Researcher: What surface does this nanobody cover on its target, a bacterial DUF3859 domain-containing protein?

Target: MAKAKAQVEIKSYGIYNLWDKDDKKLPKVQKFTSQVPAEVDIEFGFIVNIKKAKGQKIRYCVYHPNIPDKKGNVMPPFDGEEYIRNNNWDFYLGDTIWLPIEDKVGEWRMTIEIDGVEIASKTFDVNLPELDGEIGFWKRRGF

Starting nanobody: QVQLQESGGGLVQPGGSLRLSCAASGTNVEDSNLGWYRQAPGKERELVASIDAQDIPYYAESVEGRFTISRDNVKNTLYLQMNSLKPEDTAMYYCRDYFQRSWGQGTQVTVSS

Computed backbone of the complex, before any changes:
């Protein structure tokens, strides 16, 4: 028996308020943008709406700009799986910039798949902010 | 499921010391990037200190030289040693695991005479 085809729409993308994965509420978009400042605690990603796919499983991936593990080796993409909870389901895929800032600079690609088929994706460019005066950015360098 | 539990808060006089602990389960502190945040009444939650996977610590300017972040991989616990405490350090303190995108429930630190 053929299954109904999932209907997918990107509802929002860009910069969001700070988010707790265990919170029932999705984060709220603050700015629609694919240009993300490389600043600590900036939350970025996208919200997708998925219809007519309850009980199917998504696989999500976050392809980062070669962030190293504790041994200095590039980590694999961040990934996970979720079951679609209802036939009109909103899902947030995103990340937060953490220290050190430098290894978060670059291209971030976020993907969502059902059964190996990509159903949504978004790409972000994380860039160091242009300095407008040296004193304005001393807190973002860590030590 | 990932759980982070803070402890070690309390009431302390200015100039005093406290050590906060964040016991983790469902994740390994050794493999993660972790941080301590604080939130004073009426203010936004702010990063106080973090430690990366290479054990490099980072501190907010307001606490540099007074606070020390560390982890114990055997006990699976993150610490924040707080010395020379000031009234402006009064806040609820939270542990965060960046990779698991999880927060603890918090522990109150109150610096008052």
């Amino acid at each position: 028996m053929a299954k109904a085809k999932a209907q997918v729409e990107i509802k929002s993308y860009g910069i969001y308020n700070l988010w707790d994965k265990d919170d029932k509420k999705l984060p709220k978009v603050q700015k629609f943008t694919s240009q993300v400042p490389a600043e600590v605690d900036i939350e970025f990603g996208f919200i997708v709406n998925i219809k007519k796919a309850k009980g199917q499983k998504i696989r999500y991936c976050v392809y980062h700009p070669n962030i190293p593990d504790k041994k200095g080796n590039v980590m694999p993409p961040f990934d996970g799986e979720e079951y679609i909870r209802n036939n009109n389901w909103d899902f947030y895929l995103g990340d937060t910039i953490w220290l050190p800032i430098e290894d978060k600079v670059g291209e971030w690609r976020m993907t969502i798949e059902i059964d190996g088929v990509e159903i949504a994706s978004k790409t972000f460019d994380v860039n160091l902010p242009e300095l407008d005066g040296e004193i304005g950015f001393w807190k973002r360098r860590g030590f | 499921q990932v759980q982070l539990q803070e402890s070690g808060g309390g009431l302390v006089q200015p100039g005093g010391s406290l050590r906060l602990s964040c016991a983790a389960s469902g994740t390994n502190v050794e493999d993660s990037n972790l941080g301590w945040y604080r939130q004073a009444p009426g203010k936004e939650r702010e990063l106080v200190a973090s430690i990366d996977a290479q054990d490099i610590p980072y501190y907010a300017e307001s606490v540099e030289g007074r606070f020390t972040i560390s982890r114990d991989n055997v006990k699976n616990t993150l610490y924040l040693q707080m010395n020379s405490l000031k009234p402006e350090d009064t806040a609820m303190y939270y542990c965060r695991d960046y990779f698991q995108r999880s927060w603890g429930q918090g522990t109150q630190v109150t610096v008052s005479s």

Modeller: It covers strands and loops where a hydrophobic patch lies among charged side chains. Every structure and outcome here is computed, with nothing measured. Numbering is sequential along each chain, rather than by an antibody scheme. The template is the best design so far.

Researcher: Binder Ser50, in CDR2, grazes target Leu99. Does S50R hurt or help?

Modeller: It hurts predicted binding. Arg50 reaches target Val40, Asp41 and the Arg141 backbone, but the pose shifts and CDR1 loses contacts with target Lys70 and Trp98. Accommodating arginine probably displaces the binder.

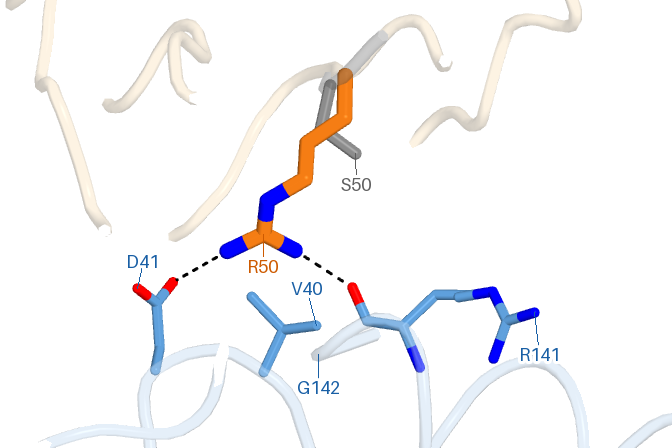
S50R near target Val40, Asp41 and Arg141, with the old binder laid onto the new pose (old side chain gray, new orange, target blue). Each close-up shows one of several predicted models, with close polar atoms joined by dashes; only those that persist from model to model count as bonds in the text.

Researcher: Binder Gln54 touches target Asp69 and Lys70, Phe99 rests against target Met75 and Trp98, and Gln100 brushes target Lys21. Is Q54L with F99P and Q100K better, worse or the same?

Modeller: Far worse, as predicted. No reliable pose emerges, and no single mutation can be blamed.

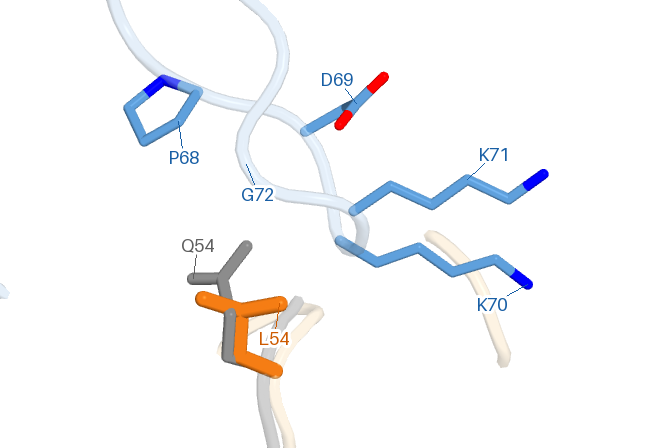
Q54L laid onto the earlier pose, near target Asp69 and Lys70.

Researcher: Binder Ala53, in CDR2, leans on target Lys70. Does A53V bind more tightly or more loosely?

Modeller: More tightly in the prediction, so it joins the template. Val53 keeps that contact and may cover the lysine's hydrocarbon stem better, although binder Glu30 stops packing there.

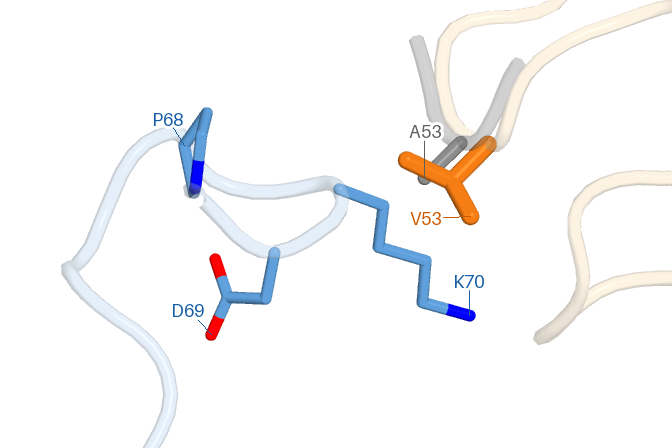
A53V beside target Pro68, Asp69 and Lys70.

Researcher: Binder Asp52 grazes target Leu99 and Pro100, which binder Tyr58 covers. CDR3's Arg101 engages target Trp19, Lys21, Glu43 and Gly94 through Thr96. Claim: D52T with Y58W and R101S beats the template. Agree?

Modeller: Disagree; predicted binding is far worse, with no dependable pose. Losing the arginine's network is a plausible cause, but is not isolated here.

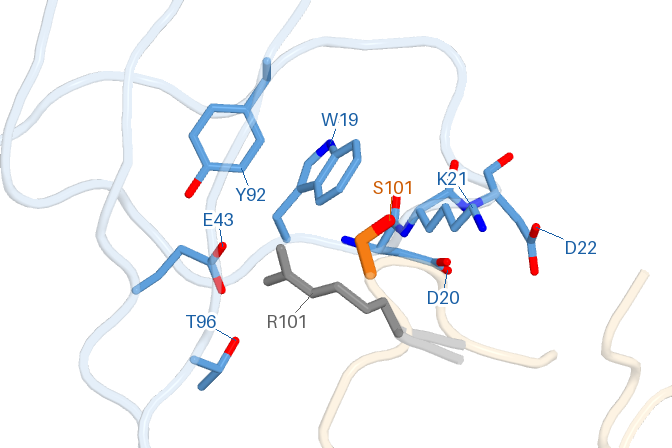
R101S laid onto the earlier pose, near target Trp19, Lys21 and Glu43.

Researcher: Binder Ile56, in CDR2, has no lasting target contact. I56T: gain, loss or wash?

Modeller: A predicted wash. Thr56 also finds no steady partner, which probably explains it. The template stands.

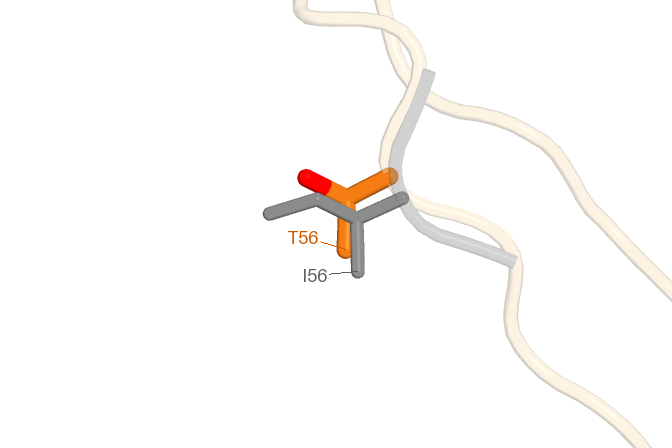
I56T, with no target residue near enough to draw.

Researcher: Binder Gln54 lies against target Lys70. Does Q54P hurt or help?

Modeller: It hurts predicted binding badly, leaving no trustworthy pose. Proline may distort this part of CDR2, or the glutamine itself may matter, since the variant carrying Leu54 also collapses.

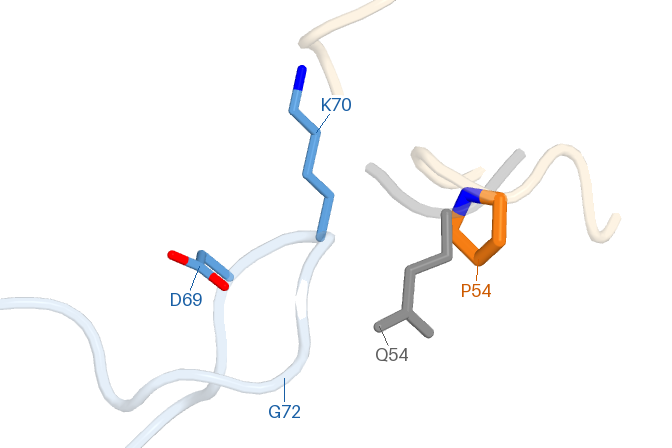
Q54P near target Asp69, Lys70 and Gly72.

Researcher: Back to binder Ser50, at the edge of target Leu99. Is S50Y better, worse or the same?

Modeller: Far worse in the prediction. Tyr50 contacts target Trp98 and Leu99 and hydrogen-bonds to the latter's backbone, but binder Asn33 loses its own bond there. The ring may crowd the interface.

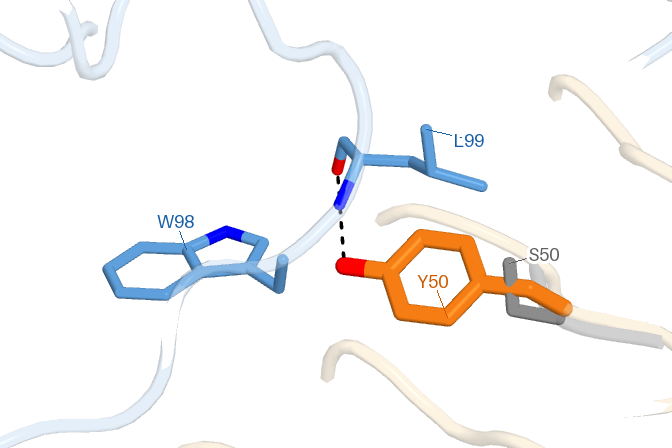
S50Y beside target Trp98 and Leu99.

Researcher: CDR1's Asn33 touches target Trp98 and Leu99, binder Tyr58 covers target Leu99 and Pro100, and binder Ser102 skims target Asp22. With N33Y, Y58F and S102Y, is binding tighter or looser?

Modeller: It is expected to be much looser. Without a credible pose, the contacts cannot say which mutation is responsible.

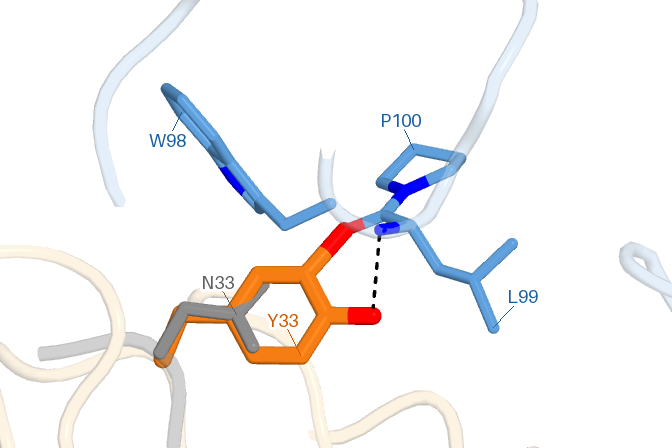
N33Y near target Trp98, Leu99 and Pro100.

Researcher: Binder Val53 sits against target Lys70. Claim: V53I improves on the template. Agree?

Modeller: Disagree; they are predicted to be about equal. Ile53 also reaches target Asp69, but valine apparently supplies enough hydrophobic surface, and it stays.

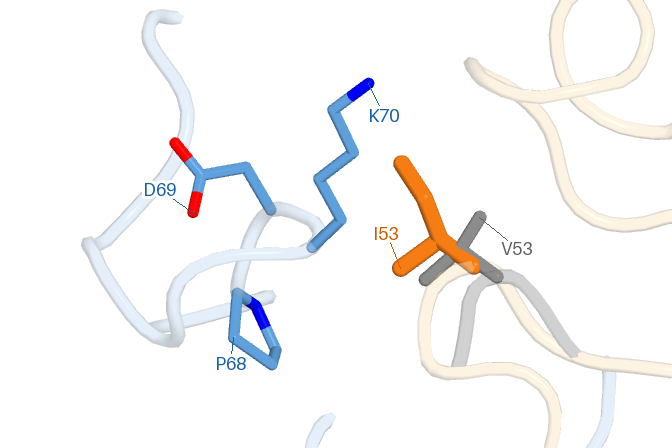
V53I beside target Pro68, Asp69 and Lys70.

Researcher: CDR2's Tyr58 covers target Leu99 and Pro100. Y58G: gain, loss or wash?

Modeller: A large predicted loss. Gly58 only brushes target Leu99 and Phe143, so removing the ring probably leaves this hydrophobic patch poorly buried.

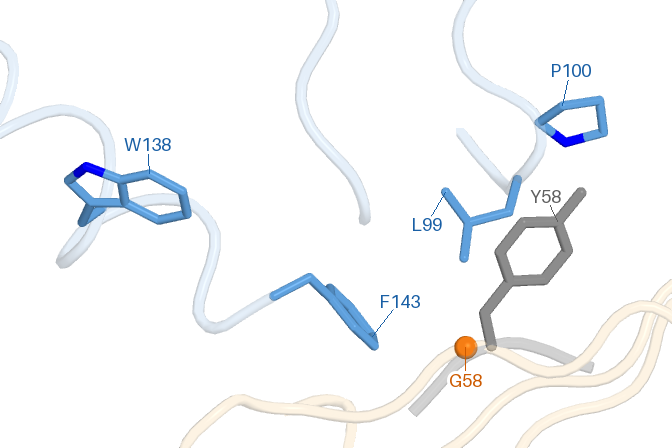
Y58G near target Leu99, Pro100 and Phe143.

Researcher: Binder Arg101's network includes a salt bridge to target Glu43. Does R101D hurt or help?

Modeller: It hurts modelled binding. Asp101 keeps contact with target Trp19 and a backbone hydrogen bond to target Lys21, but puts negative charge beside Glu43, probably turning attraction into repulsion.

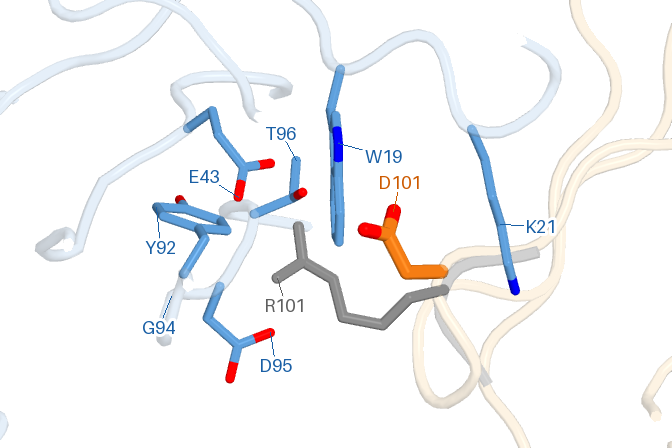
R101D among target Trp19, Lys21, Glu43 and Asp95.

Researcher: Binder Asn33 rests on target Trp98 and hydrogen-bonds to the target's Leu99 backbone. Is N33P better, worse or the same?

Modeller: Better, by prediction, and it enters the template. Pro33 gives up the bond but stays on Trp98, while binder Val53 gains target Asp69. A nonpolar ring may suit the tryptophan or steady CDR1.

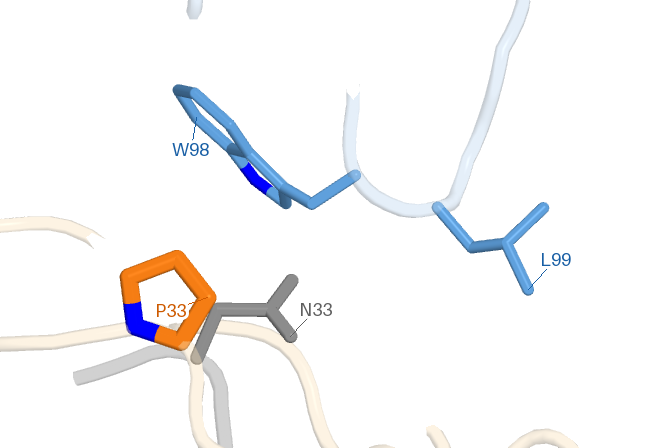
N33P beside target Trp98 and Leu99.

Researcher: CDR3's Ser102 now hydrogen-bonds to target Asp22. Does S102W bind more tightly or more loosely?

Modeller: Neither; predicted binding is similar, so serine stays. Trp102 only skims target Asp20 and Asp22, suggesting the bond contributes little.

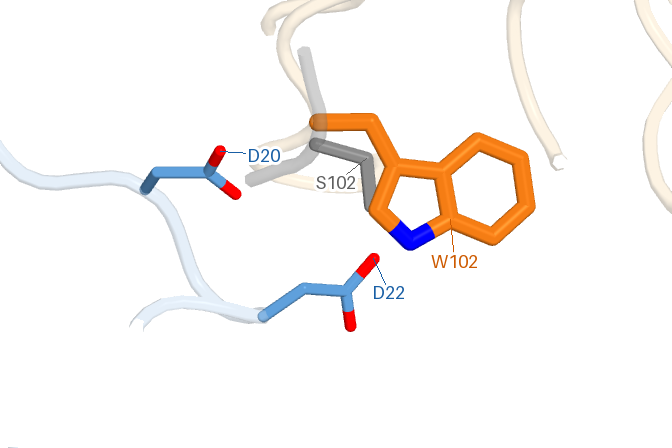
S102W near target Asp20 and Asp22.

Researcher: Binder Asp52 presses against target Pro100. Claim: D52G makes a better binder. Agree?

Modeller: Disagree; the prediction is about level, and aspartate stays. Gly52 has no stable contact, though new contacts elsewhere with target Trp138, Lys139 and Arg140 may compensate.

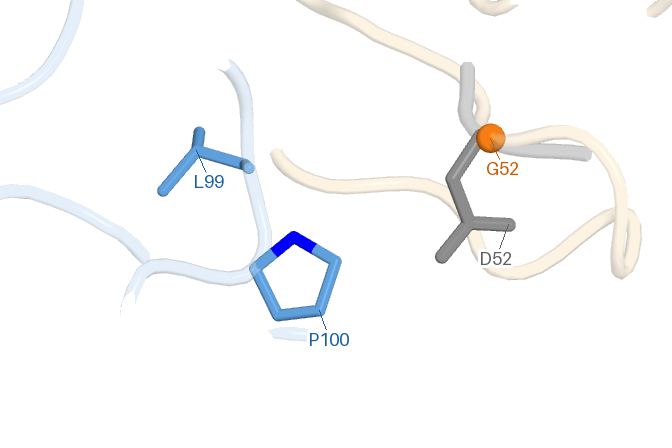
D52G near target Leu99 and Pro100.

Researcher: Binder Ser50 still grazes target Leu99. S50Y on the Pro33 template: gain, loss or wash?

Modeller: Again a large predicted loss. Tyr50 makes the same contacts as before, while binder Asp52 loses target Pro100, and binder Val53 and Gln54 lose target Asp69. Bulk here seems to unseat CDR2.

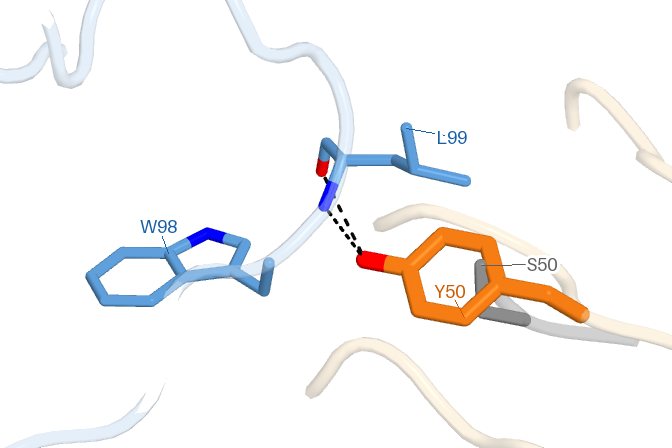
S50Y next to target Trp98 and Leu99.

Researcher: At that same serine, does S50A hurt or help?

Modeller: Neither, in the prediction, so serine remains. Ala50 touches target Leu99 just as lightly. Small size appears to matter more than the hydroxyl.

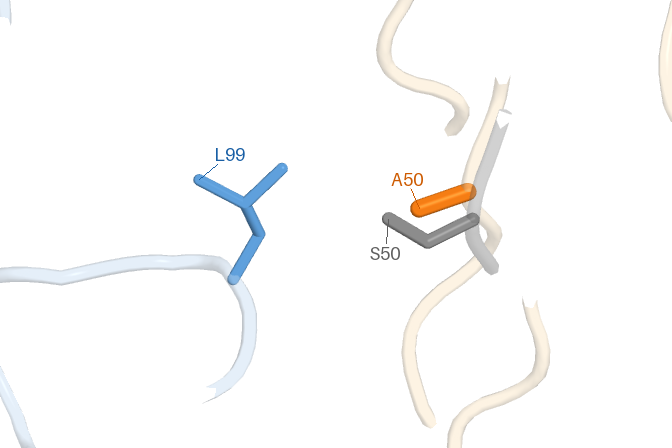
S50A beside target Leu99.

Researcher: CDR3's Arg96 forms salt bridges with target Asp41 and Glu43 and hydrogen-bonds to target Thr96. Binder Ile56 lacks a steady partner, and Gln100 brushes target Lys21. Is I56T with R96T and Q100K better, worse or the same?

Modeller: Predicted to be better, and all three enter the template. Neither new threonine holds a target contact, and Lys100 only brushes target Lys21. The contacts don't explain the gain. I56T alone is neutral on an earlier template, but no mutation can be credited individually.

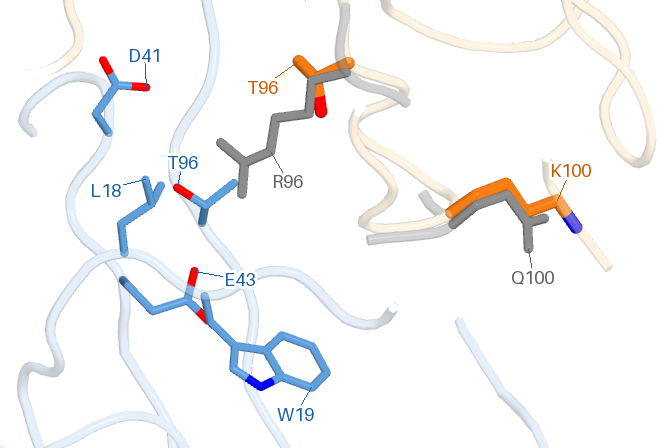
R96T and Q100K with target Trp19, Asp41, Glu43 and Thr96.

Researcher: CDR3's Tyr98 lies against target Trp98. Does Y98I bind more tightly or more loosely?

Modeller: More loosely, as modelled. Ile98 still meets the tryptophan, but binder Arg45 loses target Leu18. A flat aromatic ring probably fits Trp98 better than a branched chain.

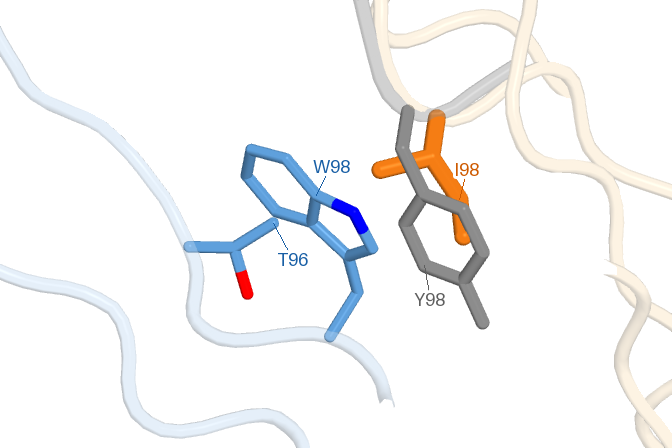
Y98I beside target Thr96 and Trp98.

Researcher: Which design is best overall?

Modeller: The one carrying N33P, A53V, I56T, R96T and Q100K. It is predicted to bind far better than the start, with a confidently modelled interface.

Its sequence: QVQLQESGGGLVQPGGSLRLSCAASGTNVEDSPLGWYRQAPGKERELVASIDVQDTPYYAESVEGRFTISRDNVKNTLYLQMNSLKPEDTAMYYCTDYFKRSWGQGTQVTVSS

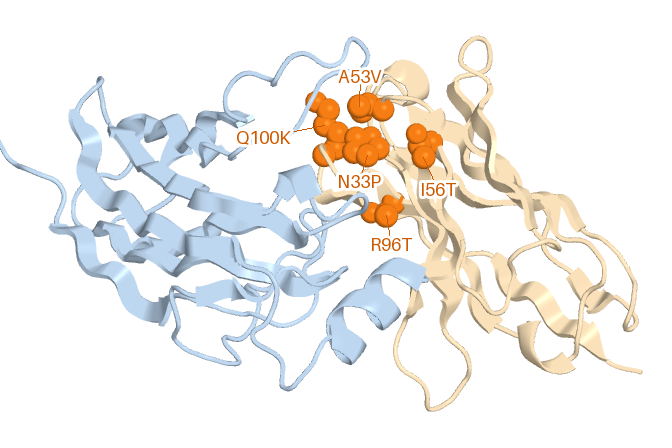
The final complex, with the target pale blue, the binder pale orange and side chains differing from the start as orange spheres.

Researcher: What does this target want from a binder?

Modeller: The predictions favor rings over target Trp98, Leu99 and Pro100: proline at binder position 33 and tyrosines at 58 and 98. Binder Phe99 also lies there, though it is never changed alone. They favor valine or isoleucine at binder 53 against target Lys70, and arginine at 101 facing target Glu43. Binder positions 52, 56 and 102 tolerate the single mutations tried, and Arg96's salt bridges are dispensable in the final combination.

They disfavor proline at binder 54, glycine at 58 and negative charge at 101. They also favor keeping binder position 50 small, because larger side chains there add contacts of their own while costing others across the interface.